The binder covers a patch of bacterial ribosomal protein bL21 made of several strands and their neighbouring loops, a largely nonpolar surface with polar and charged side chains at its edges. The structures and binding outcomes described here are all computer predictions, not measurements.

Target sequence: MTIAVIATGGKQYIVTKDTKVRVEKIDGKKGDTVTFDTVLLIADDAGKACKLGTPKIAGAVVTAKILRQGRAKKVIIGKYKNKTRYRRTQGHKQYFTEVEISNIQEKKG

Starting binder, an 84-residue miniprotein: GEDFEPVEVYYYPDDPVNFLKSLLRIIAKLYKLFPRFRKAAFKMQLKALKKYGMSIEEIIEEMKDEEDEDVKEFLKKLKEYANQ

A model of the two together, with the target as the first chain:
Amino acid sequence: MTIAVIATGGKQYIVTKDTKVRVEKIDGKKGDTVTFDTVLLIADDAGKACKLGTPKIAGAVVTAKILRQGRAKKVIIGKYKNKTRYRRTQGHKQYFTEVEISNIQEKKG
Amino acid sequence: GEDFEPVEVYYYPDDPVNFLKSLLRIIAKLYKLFPRFRKAAFKMQLKALKKYGMSIEEIIEEMKDEEDEDVKEFLKKLKEYANQ
Repeated sequence: MTIAVIATGGKQYIVTKDTKVRVEKIDGKKGDTVTFDTVLLIADDAGKACKLGTPKIAGAVVTAKILRQGRAKKVIIGKYKNKTRYRRTQGHKQYFTEVEISNIQEKKG
Repeated sequence: GEDFEPVEVYYYPDDPVNFLKSLLRIIAKLYKLFPRFRKAAFKMQLKALKKYGMSIEEIIEEMKDEEDEDVKEFLKKLKEYANQ
């Protein structure tokens, strides 16, 4: 099983073929193909075929298909001040794009 | 396949220290998720440290305030592996 680490939207993600992952929002609609060209690591799950980027693997790409666009609730941070009406529940929604990994390529052909 | 919680790290290719810290954080997750990968996880991290001229002691110091338990465990095991 091939594992890749991709970077997008300031975050890193561990992916394999057919993995569904929620990443920082990417423009597009369901069915669109997305190409991640910042691939930091490609490895076999037994560690037999490992490639490491310095900082990225040149020519490596991971392709995926957009499944949906969505929003998720973020961690609620309460503030305390002077024991008046100080506590407020804040839902900070984060937009995400859910994708399904189609292919992991070490070198774009 | 598995859904992985994203590791929230800054990708910073013109800063070798931040790259090595980011790499360590994601490799620590791979180490935990894939038991057969564990030796390779150590080897890849050590190779990256060597390429950027950073010692294990230096990366441990850079990450002394790390709170993620998987990352802390990986740092400990990496040090043990390197001393073999």

Each variant is built on the working design, the best so far, and compared with it.

## Phe19Val/Ala40Tyr

In the binder's first helix, Phe19 rests on target Pro55; in its second, Ala40 sits against target Gly47. With Phe19Val/Ala40Tyr, the binder is expected to bind much less tightly.

Val19 hardly reaches Pro55, while Tyr40 meets target Asp45 and Gly47. Binder Ser22 loses its backbone hydrogen bond to target Gln12, and nearby packing loosens. Lost reach at one site or crowding at the other could be responsible.

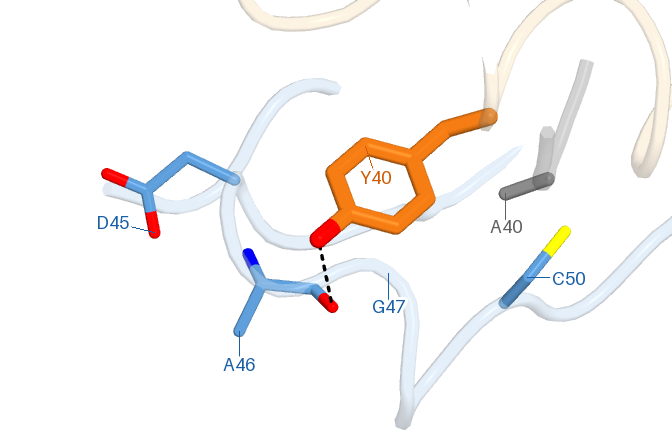
Ala40Tyr near target Asp45, Gly47 and Cys50, with the old side chain gray, the new one orange and target residues blue. The close-ups each come from a single predicted structure, whose polar contacts are dashed; a bond that most other predictions lack is treated as absent in the text.

## Phe19Leu/Leu23Phe

These first-helix neighbours touch target Pro55 and Leu52, respectively. With Phe19Leu/Leu23Phe, the binder is predicted to bind the target less avidly.

Leu19 keeps Pro55, and Phe23 touches both Leu52 and Pro55. The contacts offer no clear explanation, though shape may matter as much as hydrophobicity here.

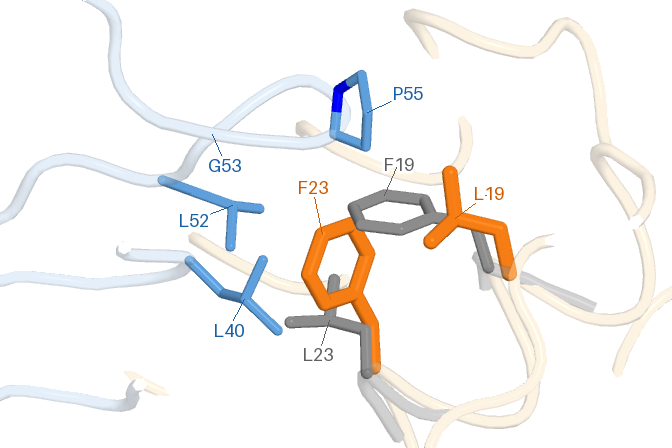
Phe19Leu/Leu23Phe beside target Leu40, Leu52 and Pro55.

## Asp3Trp/Ser22Ile

Binder Asp3, in the opening loop, has no stable partner, while Ser22 makes its hydrogen bond to target Gln12. Binding-wise, the Asp3Trp/Ser22Ile variant is predicted to be impaired.

Trp3 lies against target Lys20 and Val21, and Ile22 against Gln12. The added packing may not repay the lost hydrogen bond, but neither swap is tested alone.

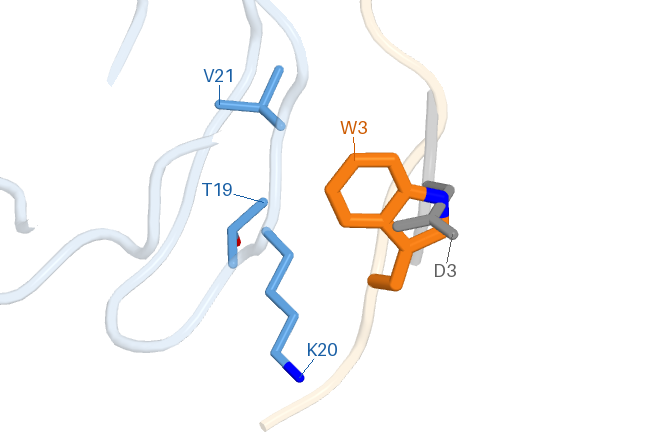
Asp3Trp near target Thr19, Lys20 and Val21, with the old binder overlaid on the new pose.

## Pro6Arg/Ile27Asn

Binder Pro6 is a loop residue without steady target contact, and first-helix Ile27 grazes target Leu41. The Pro6Arg/Ile27Asn variant's affinity is estimated to be lower than that of the working design.

Neither newcomer finds a partner. The binder shifts, losing the Ser22 hydrogen bond and the salt bridge from its Glu8 to target Lys11. Proline's rigidity may help position the strand that follows it.

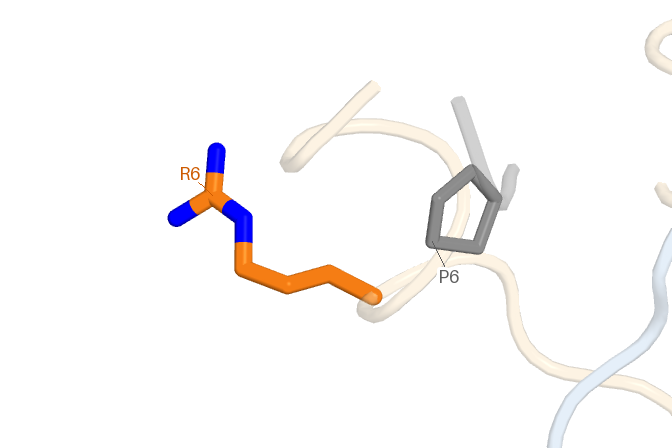
Pro6Arg, with the old binder overlaid on the new pose and no target residue close enough to draw.

## Ile27Met

This swap changes only Ile27, with its glancing touch on target Leu41. Our model suggests that Ile27Met leaves recognition of the target about the same.

The longer Met27 settles on Leu41, and binder Lys51 gains a hydrogen bond to target Thr54. However, the Glu8 salt bridge disappears, as does binder Tyr11's contact with target Ala7. Gains and losses may cancel, and the swap is not kept.

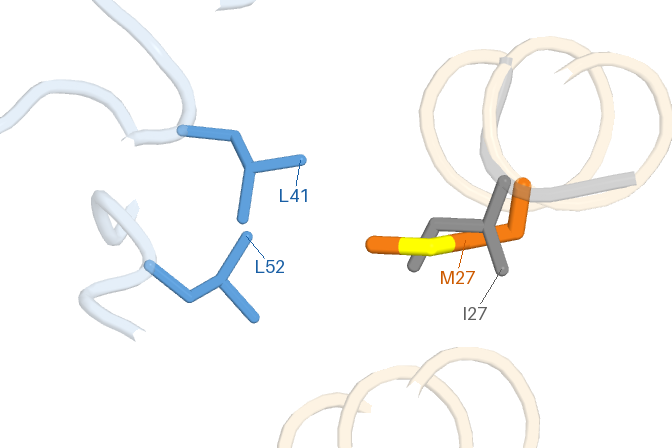
Ile27Met beside target Leu41 and Leu52.

## Val9Ile/Leu30Arg

Val9, on the binder's strand, brushes target Lys11 and Gln12. Leu30, in the first helix, presses on target Ile14 and Leu41. With Val9Ile/Leu30Arg, the binder is expected to bind far less tightly.

No reliable pose emerges, so new contacts cannot be read. Forcing a charge between hydrophobic side chains is the likelier cause, although Ile9 may contribute.

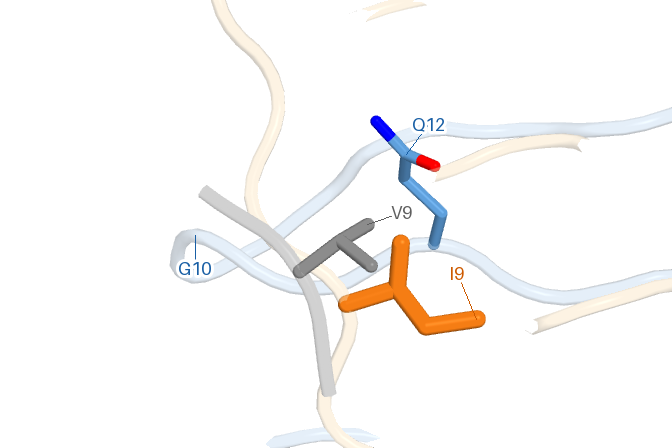
Val9Ile near target Gly10 and Gln12.

## Glu8Arg

Glu8, on the binder's strand, lies against target Lys11 and forms a salt bridge with it. With Glu8Arg, the binder is predicted to bind much less avidly.

Arg8 puts a positive charge beside the lysine, and the Ser22 hydrogen bond is lost. Since merely losing the bridge was tolerated in the Ile27Met variant, repulsion probably adds to the cost.

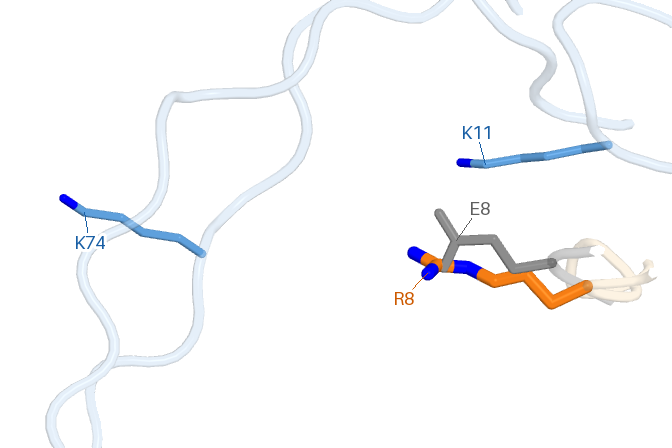
Glu8Arg near target Lys11 and Lys74.

## Pro6Val/Leu33Val

Binder Pro6 has no steady partner, and Leu33, late in the first helix, skims target Ile14. Binding-wise, the Pro6Val/Leu33Val variant is predicted to be severely impaired.

Val6 just reaches target Tyr13, and Val33 loses touch. The Tyr11 contact with target Ala7 and the Ser22 hydrogen bond also go. The effect may be indirect, since valine lacks proline's rigidity and suits helices less well than leucine.

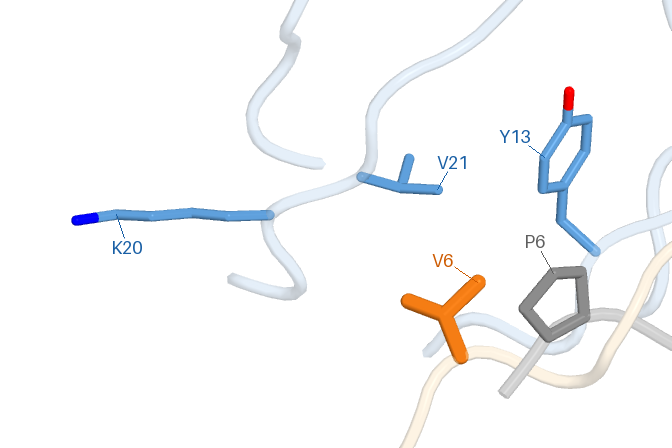
Pro6Val near target Tyr13, Lys20 and Val21, with the old binder overlaid on the new pose.

## Ile27Ser

A small polar residue replaces binder Ile27 at the fringe of target Leu41. The Ile27Ser variant's affinity is estimated to be close to that of the working design.

Ser27 makes no stable contact. Binder Leu30 slips off Leu41, but Phe37 reaches target Ile3 and Lys51 bonds to target Thr54. Position 27 apparently need not touch the target. The working design stays as it is.

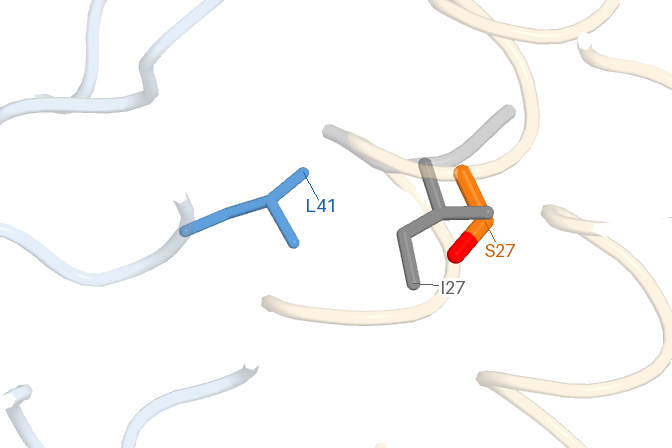
Ile27Ser beside target Leu41.

## Tyr11Leu

Tyr11, in the loop after the binder's strand, spans target Ala7 and Leu40. Our model suggests that Tyr11Leu strongly hinders recognition of the target.

Leu11 retains only Leu40, and the Ser22 hydrogen bond breaks. The broad aromatic ring probably fills a space that leucine cannot.

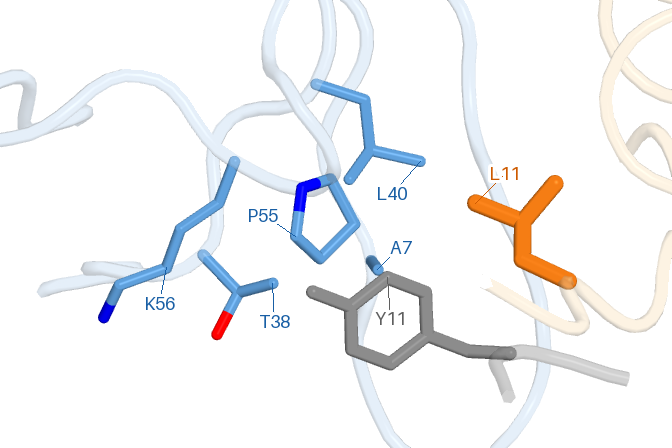
Tyr11Leu near target Ala7, Leu40 and Pro55.

## Ile27Val

This swap trims one carbon from binder Ile27, which lightly touches target Leu41. With Ile27Val, the binder is expected to bind less tightly.

Val27 has no steady contact, but neither did the tolerated serine, so contacts do not explain the drop.

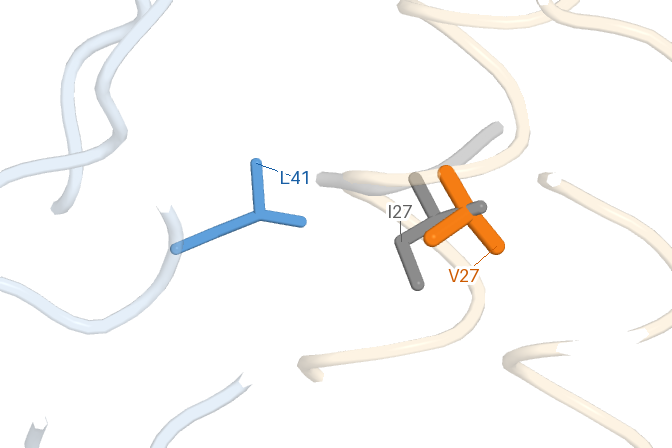
Ile27Val beside target Leu41.

## Phe37Leu/Ala41Leu

In the binder's second helix, Phe37 lies on target Ala43 and Gly47, while Ala41 has no lasting target contact. With Phe37Leu/Ala41Leu, the binder is predicted to bind more avidly, and this becomes the working design.

Leu37 touches target Ala43 and Asp45, whereas the binder's new Leu41 finds no target partner. Binder Lys51 gains hydrogen bonds to target Thr54, including its backbone, although Phe34 leaves target Met1 and Ala40 leaves Gly47. The helix may seat better, but neither swap can claim sole credit.

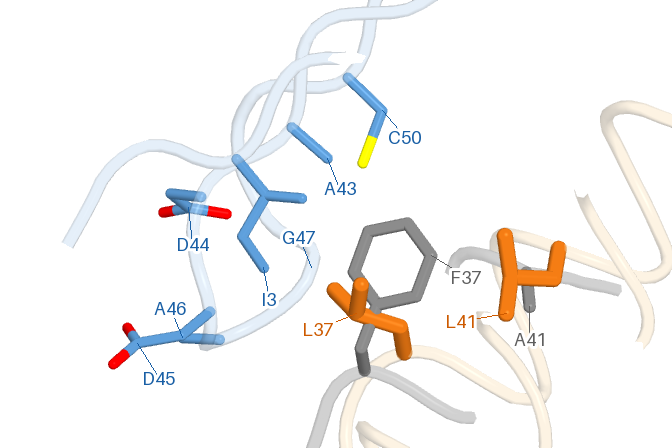
Phe37Leu/Ala41Leu near target Ile3, Ala43, Asp45 and Gly47.

## Met44Glu

Met44, in the binder's second helix, covers target Leu41, Cys50 and Leu52. Binding-wise, the Met44Glu variant is predicted to be essentially unchanged.

Glu44 gives up target Leu41 but keeps Cys50 and Leu52, and binder Ala40 also reaches Cys50. Glutamate's nonpolar stem may do the packing while its charge stays exposed. Met44 is retained.

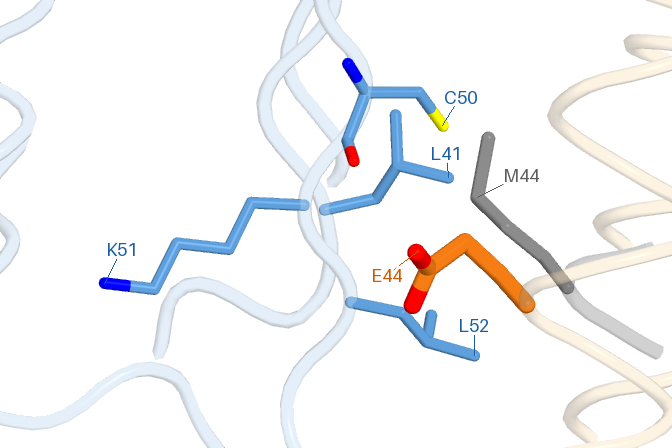
Met44Glu beside target Leu41, Cys50 and Leu52.

## Glu8Leu/Ser22Leu

In the current working design, Glu8 has no steady contact, while Ser22 still bonds to target Gln12. The Glu8Leu/Ser22Leu variant's affinity is estimated to be far lower than the working design's.

Leu8 meets target Lys11 and Leu22 meets Gln12. Binder Val7 gains contacts, but Ile26 leaves target Ile14 and Lys51 loses its bonds to Thr54. Nonpolar bulk seems a poor substitute along this polar edge, though the swaps cannot be separated.

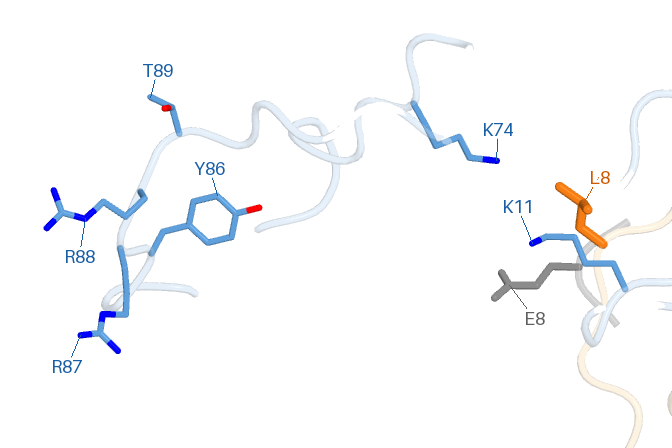
Glu8Leu near target Lys11, Lys74 and Arg87.

## Glu2Pro

Glu2, in the binder's opening loop, makes no stable target contact. Our model suggests that Glu2Pro enhances recognition of the target, so it joins the working design.

Pro2 makes no stable contact either, and binder Lys51 loses its bond to the target Thr54 backbone. Contacts do not account for the gain; proline may stiffen the loop.

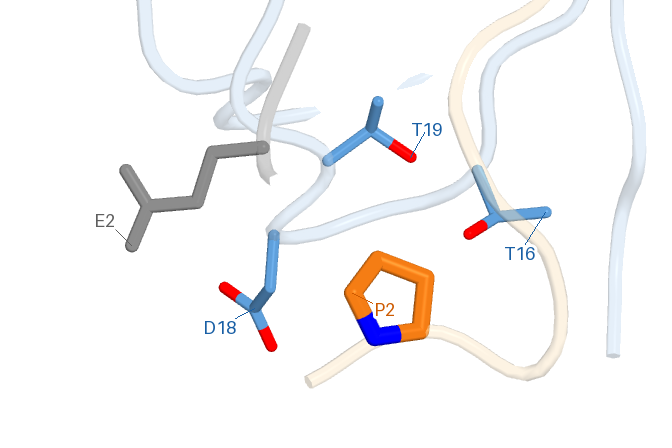
Glu2Pro near target Thr16, Asp18 and Thr19, with the old binder overlaid on the new pose.

## Leu30His

Binder Leu30 bridges target Ile14 and Leu41. With Leu30His, the binder is expected to bind much less tightly.

His30 keeps only Ile14, and the pose shifts. New contacts form elsewhere, but binder Leu23 leaves target Leu52 and Lys51 loses its bond to Thr54. Together with the earlier arginine variant, this suggests that the site needs a nonpolar side chain.

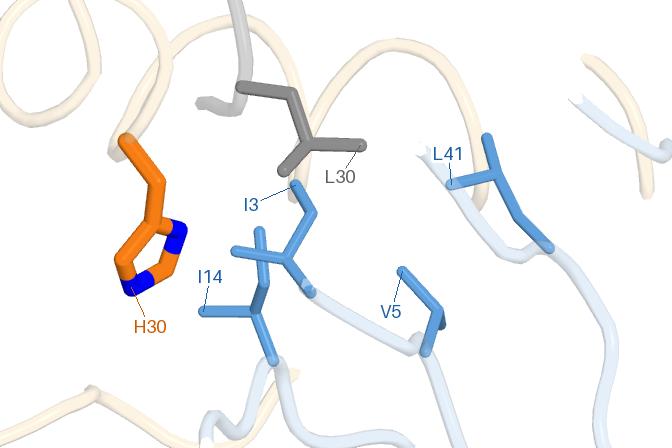
Leu30His among target Ile3, Val5, Ile14 and Leu41.

## What the target favors

The best design carries Glu2Pro/Phe37Leu/Ala41Leu and is predicted to bind better than the start, with a confidently modelled interface.

Final sequence: GPDFEPVEVYYYPDDPVNFLKSLLRIIAKLYKLFPRLRKALFKMQLKALKKYGMSIEEIIEEMKDEEDEDVKEFLKKLKEYANQ

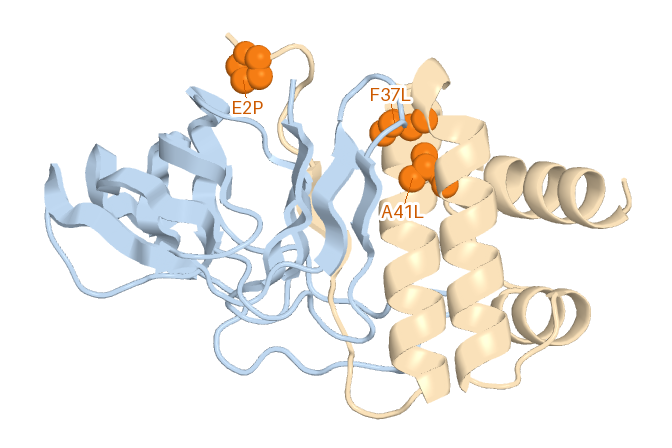
The final complex, with the target pale blue, the binder pale orange and the changed side chains as orange spheres.

The predictions favor nonpolar first-helix side chains: Phe19 on target Pro55, Leu23 on Leu52, Ile26 on Val5 and Ile14, and especially Leu30 between Ile14 and Leu41. The binder's strand pairs with the target backbone through Val7 and Val9, and an aromatic Tyr11 covers target Ala7 and Leu40.

At the polar edges, they favor a small hydrogen-bonding Ser22 at target Gln12, an acidic Glu8 near Lys11, and Lys51 at Thr54. Binder positions 27 and 44 accept some polar replacements, though valine at 27 is disfavored. The predicted gains come from paired leucines at 37 and 41 and proline at 2, so residues off the contact surface deserve attention too.

The predictions argue against positive charge at binder position 8, polar side chains at 30 and shrinking Tyr11 to leucine. On the weaker evidence of paired swaps, they also discourage replacing Pro6 or Phe19, or putting nonpolar bulk at 22.